Nanobody variants against glycine cleavage system H protein

Target, glycine cleavage system H protein: MPNIRYTKDHEYIRPDPDGAVVGITDFAQSQLGDVVFVELPVIGAVLARGAEAAVVESVKAASGVNAPASGEVIEVNSALEEKPGLVNEDPNGSGWFFKLTLADPSELDALMDEEAYEAFIKTIA

Starting nanobody: QLQLVESGGGLVQAGGSMRLSCAASRNIRSYNVGWHRQAPGKQRELVAKIILGGTDYADSVKGRFTISRDNTKNTVYLQMNSLKVEDTAVYYCAADQIFKSETYWGQGTQVTVSS

Predicted complex (target, then binder):
């Protein structure tokens, strides 16, 4: 299993050989409801940890998708522009948002692992 | 962070019109943006809100108020028509995001409707 990490804003980051894949969690998509719009970052954008990289909007709410770690955007999931509902259907798979290089991989150590994240969402549910 | 500045308030006769503006310090596309108002002695109430998926209004202002957004200017407007004395309040612009606990508020702008 990849060492997936989570933010308090319900972003996930999953390292892979070329960098790290970012999306929103199953909890986040369930709270948003039907996602109708996604704005993705520009490939080549250099992001600081915590910077707003993407926008997600449902029929009832909007949020930014912040970079969980610092890096450069190297890939975006352009399928979300035509089929934003993939965020609801498969948030951890085909519903991913963007991939970035990791300027400082140690930034992931400060993020929640799966067990910590599950405990966190129970405190706010 | 995000700063919001309201403008456009003042004194207006009942039946008149007024347009409020809320200028944001940066892009607000990812925010739920709304107008709230607080009359003397009353609790602050949501008046109107706007997201890309649509708009929503308090029953007391439906058909009279219109919220709109110009993302190129990072500005949200509240067009208020057929104003009533009961619309007298301080009007606040607010912005939030579903997963963040922080709500950003403007300073408020006074709207006074005279009979």
């Amino acid at each position: 299993m990849p060492n997936i990490r989570y933010t308090k804003d319900h972003e996930y980051i999953r390292p892979d050989p070329d960098g790290a894949v970012v999306g929103i969690t199953d909890f986040a998509q369930s709270q948003l409801g039907d996602v109708v719009f996604v704005e993705l970052p520009v490939i080549g954008a250099v992001l600081a940890r915590g910077a707003e990289a993407a926008v997600v909007e449902s029929v009832k709410a909007a949020s930014g998708v912040n970079a969980p770690a610092s890096g450069e955007v190297i890939e975006v999931n352009s399928a979300l522009e035509e089929k934003p509902g993939l965020v609801n259907e498969d948030p951890n798979g085909s519903g991913w948002f963007f991939k970035l290089t990791l300027a400082d991989p140690s930034e992931l150590d400060a993020l929640m692992d799966e067990e910590a994240y599950e405990a966190f969402i129970k405190t706010i549910a | 962070q995000l700063q919001l500045v309201e403008s456009g308030g003042g004194l207006v006769q009942a039946g008149g019109s007024m347009r409020l503006s809320c200028a944001a310090s940066r892009n607000i596309r990812s925010y739920n943006v709304g107008w709230h108002r607080q009359a003397p002695g009353k609790q602050r109430e949501l008046v109107a809100k706007i997201i890309l998926g649509g708009t929503d209004y308090a029953d007391s202002v439906k058909g009279r108020f219109t919220i709109s957004r110009d993302n190129t200017k990072n500005t949200v407007y509240l067009q208020m028509n057929s104003l009533k004395v009961e619309d007298t309040a301080v009007y606040y612009c607010a912005a939030d995001q579903i997963f963040k606990s922080e709500t950003y508020w403007g300073q408020g702008t006074q709207v006074t409707v005279s009979s």

The site centred on the target's strand residues Ala61 to Gly64. Around them lay a partly helical patch (His10, Ala28, Gln31, Leu32), the nonpolar Phe37 and Val55, a loop bearing Lys60, and several acidic residues (Asp9, Glu11, Glu39, Glu52, Glu57). Residues are numbered sequentially along each chain, without an antibody scheme. Every structure and every effect on binding described here was computed, not measured. The starting nanobody served as the first baseline.

The first mutant was I51N+F99Q. The binder's Ile51, in CDR2, had rested against target Lys60, and its Phe99, in CDR3, had covered target His10, Ala28, Gln31 and Leu32. The pair came out far behind in the prediction, with no reliable placement. Polar amides may have been poor substitutes for these nonpolar contacts.

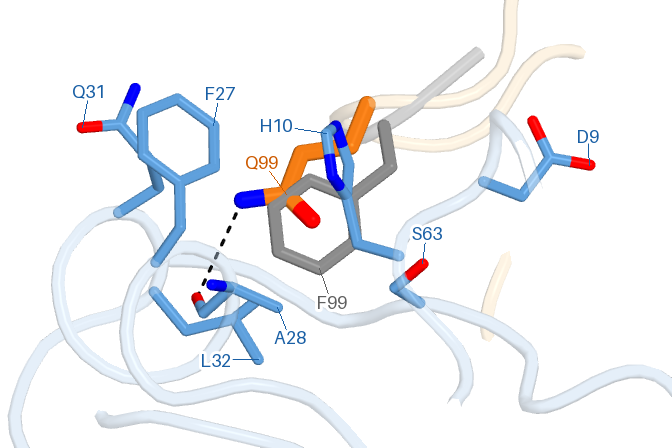
F99Q beside target His10, Ala28, Gln31 and Leu32, with the old side chain gray, the new one orange and target residues blue. Throughout, dashed lines are the polar contacts of just the one model drawn; some don't hold up in repeat predictions, and the text doesn't count them.

R29S+G53K changed the binder's Arg29 in CDR1, which lay on target Phe37, and Gly53 in CDR2, which grazed target Glu57. By the model, this mutant was much less likely to bind. Its position was uncertain, so lost cover on Phe37 and crowding by the lysine both remained possible causes.

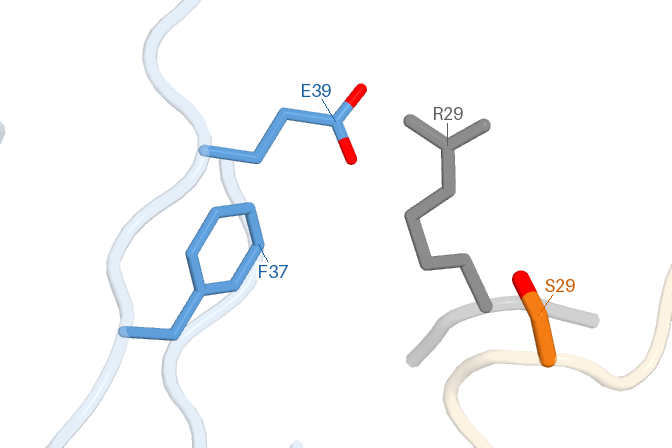
R29S near target Phe37 and Glu39.

In S30Y+Q97N, both original binder residues had hydrogen-bonded to target Glu52; Ser30 (CDR1) also touched target Val55, and Gln97 (CDR3) target Ser63. The prediction put the mutant far behind and offered no trustworthy complex. A bulky ring and a shortened amide could each have disrupted the bonding to Glu52.

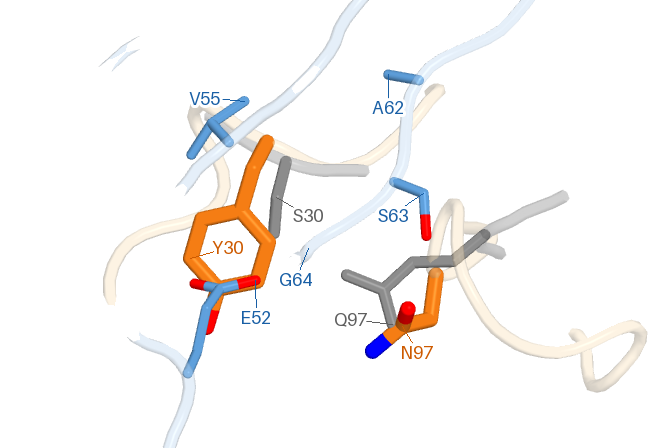
S30Y+Q97N laid onto the baseline pose, with target Glu52, Val55 and Ser63.

N32V+Q97H replaced the binder's Asn32 in CDR1, hydrogen-bonded to the backbone of target Ala62, along with Gln97, the partner of target Glu52. Binding became far less likely by the model, and the docking was unresolved. Valine has no side-chain hydrogen bond to offer, and histidine may not have matched glutamine's reach.

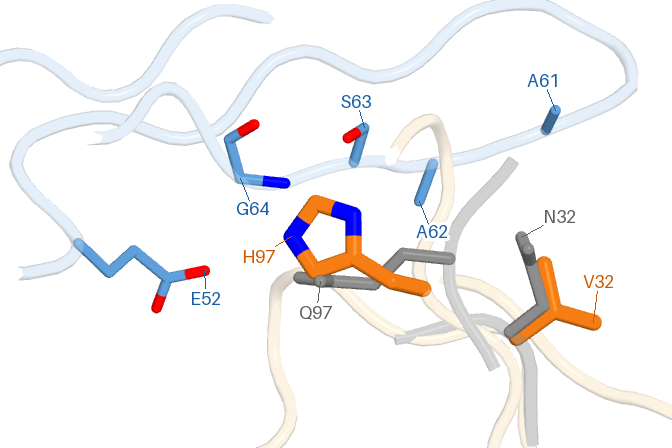
N32V+Q97H laid onto the baseline pose, with target Glu52, Ala62 and Ser63.

S30F+I51Y put aromatic rings where the binder had met target Glu52 and Val55 through serine, and Lys60 through isoleucine. It fell behind the baseline in the prediction. No dependable structure emerged, though losing the serine hydroxyl was a plausible cost.

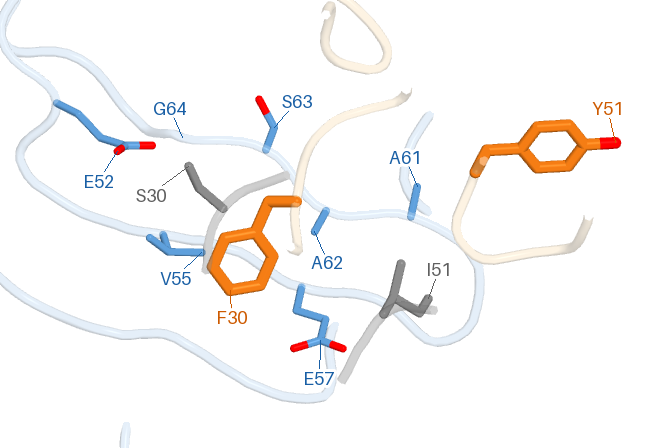
S30F+I51Y among target Glu52, Val55, Glu57 and Ala61.

Next, S30N+F99S altered the binder serine bonded to target Glu52 and the ring lying over the target's helical patch. The model rated it much less likely to bind and could not place it convincingly. Serine probably left much of the patch bare, although the asparagine may also have contributed.

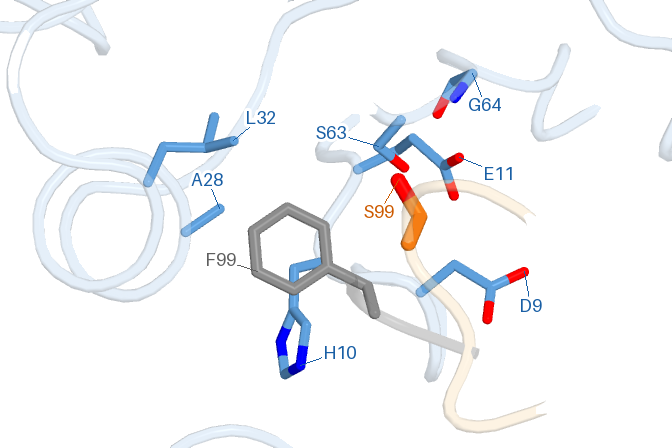
F99S laid onto the baseline pose, with target His10, Ala28 and Leu32.

S30M+F99I gave the same binder positions, facing target Glu52 and the helical patch, nonpolar replacements. This mutant also finished far behind in the prediction, without a settled pose. Methionine could not replace the serine's hydroxyl, so the result did not show whether isoleucine alone would have been tolerated.

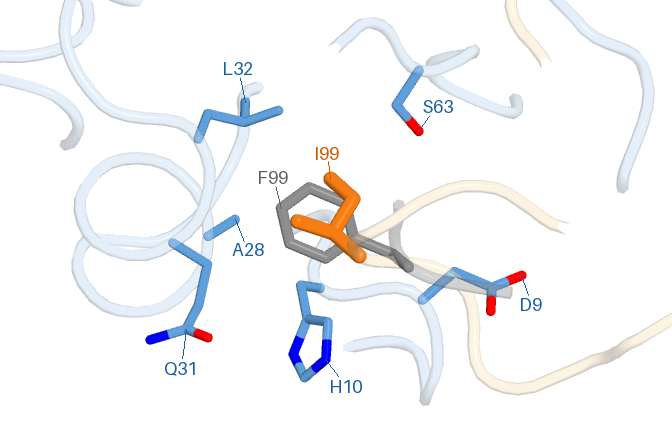
F99I beside target His10, Ala28, Gln31 and Leu32.

R29K+I51K introduced lysines at the binder positions touching target Phe37 and Lys60. By the model it was less likely to bind. The geometry was unreliable, but a new positive charge near Lys60 may have been unfavorable, and lysine lacks arginine's flat group for lying against a ring.

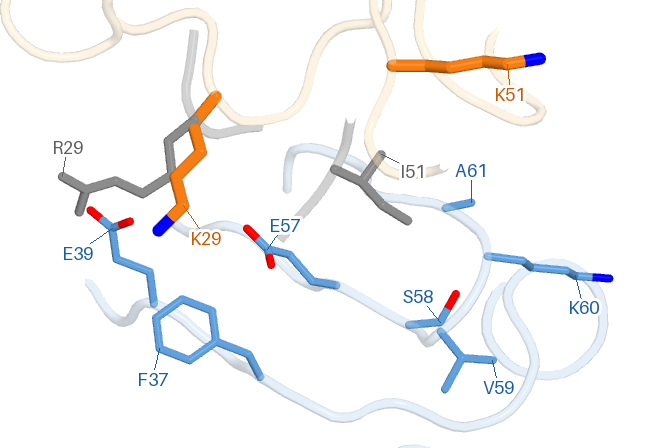
R29K+I51K with target Phe37, Glu39, Glu57 and Lys60.

D96S+F99L fell within CDR3, where the binder's Asp96 had no lasting target contact and Phe99 covered the helical patch. It came out ahead in the prediction and became the baseline. Leu99 packed against target Ala28, Leu32 and Ser63, with a backbone hydrogen bond to Ser63, while Ser96 still made no steady contact. Elsewhere, the binder's Lys49 bonded to the backbone of target Lys60, its Asn32 met target Ala61, and its Ile51 moved from target Lys60 to Ala62; its Lys100 lost a salt bridge to target Asp9. The smaller leucine may have let the loop settle against the strand, but neither edit was tested alone.

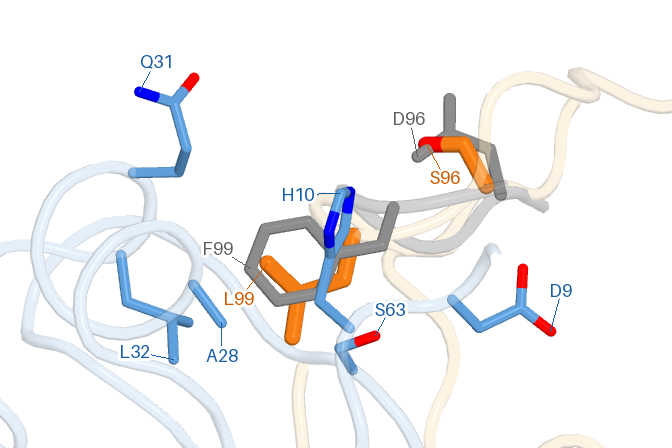
D96S+F99L with target Ala28, Leu32 and Ser63.

L52E+L99P replaced that new leucine on the helical patch and the binder's Leu52 in CDR2, which packed against target Glu57 and bonded to it through the backbone. The prediction was about level with the baseline, which was retained. The binder's Glu52 kept only the backbone bond, and Pro99 touched target His10, Phe27, Ala28 and Gln31. The binder's Ile98 gained packing on target Gln31 and a backbone bond to Ser63, so gains may have offset losses.

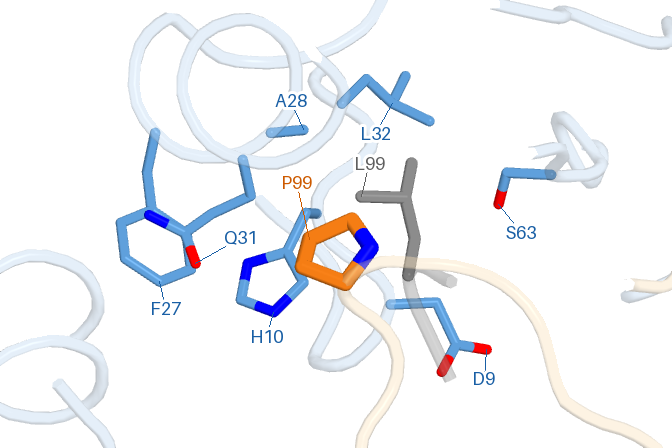
L99P beside target His10, Phe27, Ala28 and Gln31.

S30D was a single edit to the binder serine that bonded to target Glu52 and touched Val55. The model made binding far less likely and found no credible arrangement. A carboxylate beside Glu52 would probably exchange a hydrogen bond for charge repulsion.

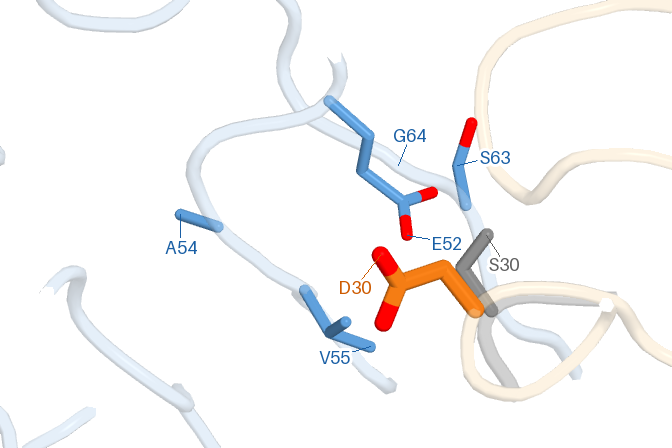
S30D laid onto the baseline pose, with target Glu52 and Val55.

I98A shortened a CDR3 residue that had packed against target Leu32 and Ala61 and paired backbone to backbone with Ala62. The mutant moved ahead in the prediction and was carried forward. The binder's Ala98 kept the backbone bond and gave up the packing. The contacts did not explain the gain, though they suggested that the backbone mattered more here than side-chain bulk.

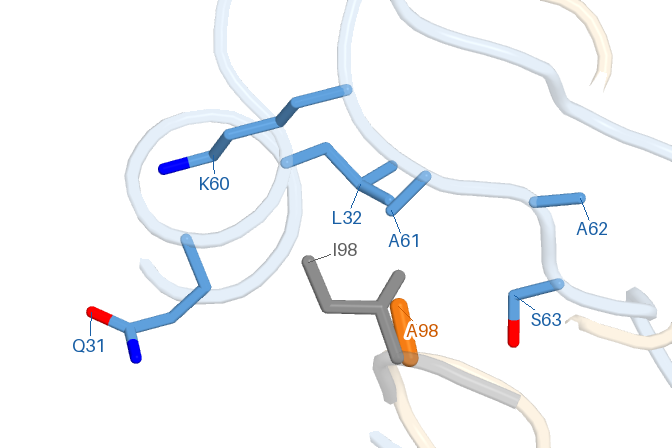
I98A near target Leu32, Ala61 and Ala62.

L99D placed a charge where the binder's leucine had touched target Ala28, Leu32 and Ser63. It trailed the new baseline in the prediction. Asp99 hydrogen-bonded to target Ser63 and, through its backbone, His10, and lay against His10, Ala28 and Gln31. Other binder residues gained contacts, but Gln97 lost its bond to target Glu52. That loss, or the cost of partly burying a carboxylate, may have outweighed the new bonds.

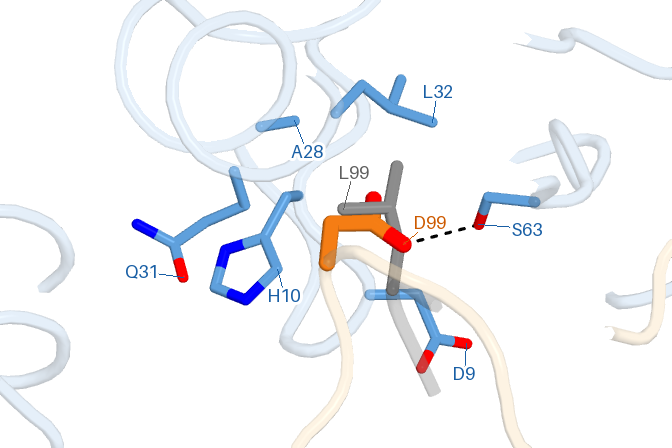
L99D with target His10, Ala28, Gln31 and Ser63.

S30L+I51L changed the binder's Ser30, still on target Glu52 and Val55, and Ile51, by now only brushing target Lys60 and Ala61. It was less likely to bind, by the model. Leu30 kept the Val55 contact without the Glu52 bond, and Leu51 skimmed Lys60. The binder's Gln97 gained a bond to the backbone of target Gly64, while its Asn32 lost the one to Ala62. Nonpolar contact at position 30 apparently could not stand in for the hydroxyl.

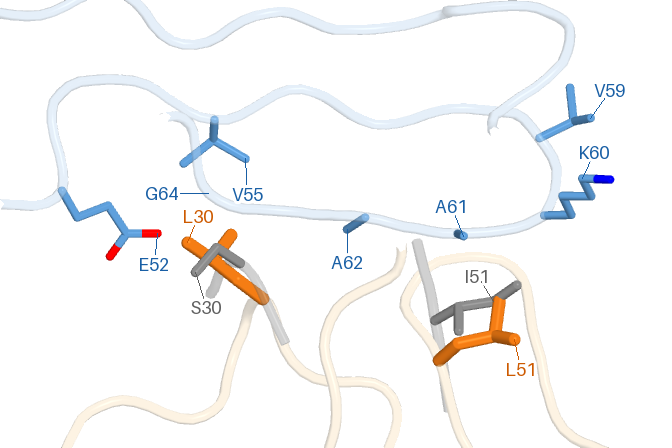
S30L+I51L with target Glu52, Val55, Lys60 and Ala62.

I51E+L99H exchanged the binder's light contact with target Lys60 and Ala61 for a glutamate, and its leucine on the helical patch for a histidine. The prediction left it far behind, with no well-defined complex. Both side chains would be costly to strip of water, a possible reason that could not be assigned to either edit.

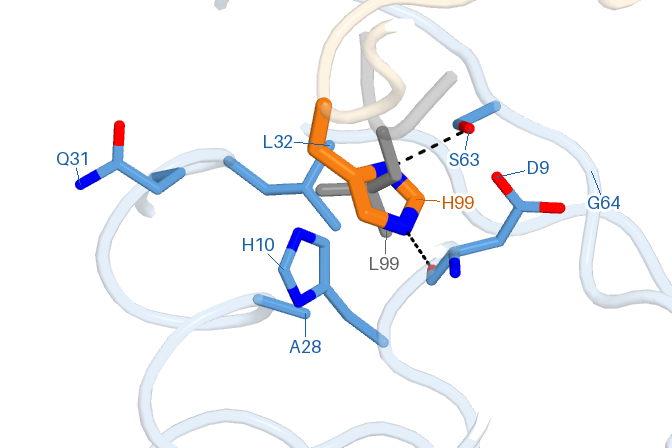
L99H beside target His10, Ala28, Leu32 and Ser63.

L52R+G53A edited neighbors in CDR2: Leu52 lay against target Phe37 and Glu57, and Gly53 had no persistent contact. This mutant came out far ahead in the prediction and became the baseline. Arg52 kept the Phe37 packing, and both new residues hydrogen-bonded to Glu57 through their backbones. The binder's Ser30 gained a backbone pairing with target Ser63, and its Leu99 reached target Ile24. Arginine may have suited the acidic surroundings while alanine steadied the loop, but their shares were not separated.

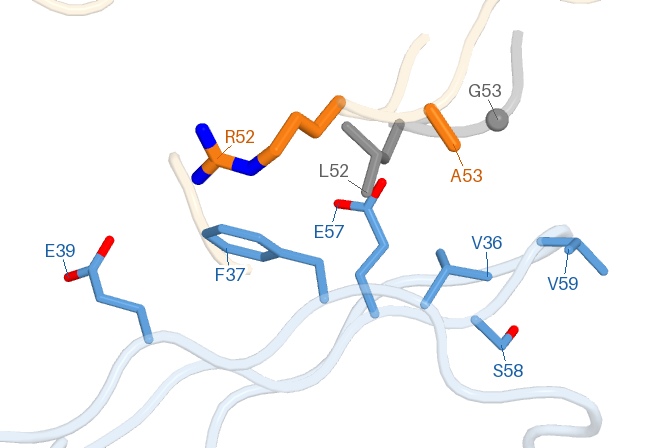
L52R+G53A with target Phe37, Glu39 and Glu57.

The best design overall carried L52R+G53A+D96S+I98A+F99L. It had a confidently modelled interface and was predicted to be far more likely to bind than the start.

Final nanobody: QLQLVESGGGLVQAGGSMRLSCAASRNIRSYNVGWHRQAPGKQRELVAKIIRAGTDYADSVKGRFTISRDNTKNTVYLQMNSLKVEDTAVYYCAASQALKSETYWGQGTQVTVSS

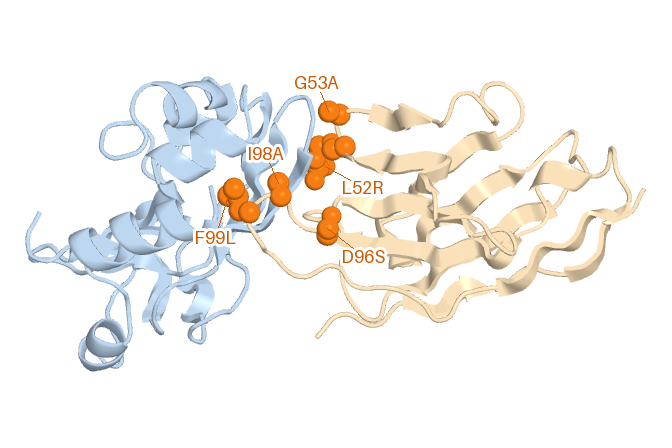
The whole final complex, with the target pale blue, the binder pale orange and side chains that differ from the start as orange spheres.

The predictions favored a binder that hydrogen-bonded along the target's backbone from Lys60 to Gly64. In the final model, binder Lys49 held target Lys60, binder Asn32 and Ala98 held Ala62, binder Ser30 held Ser63, and binder Lys100 held Gly64. Alanine was preferred to isoleucine at binder position 98. Serine at 30 and glutamine at 97 supplied hydrogen bonds to target Glu52, and every mutant that changed either fell behind, though only S30D was tested alone.

Around that core, the model favored a medium-sized nonpolar residue at binder position 99, with leucine against target Ile24, Ala28 and Leu32. It also favored arginine and alanine together at 52 and 53, by target Phe37 and Glu57. Positive charge appeared to suit the acidic rim, where binder Arg29 and Lys100 formed salt bridges with target Glu39 and Glu11. The clearest thing to avoid was aspartate at binder position 30 or 99. On the weaker evidence of paired edits, the predictions also disfavored larger residues at 30, polar ones at 99, and replacing the binder's Arg29, Asn32 or Ile51.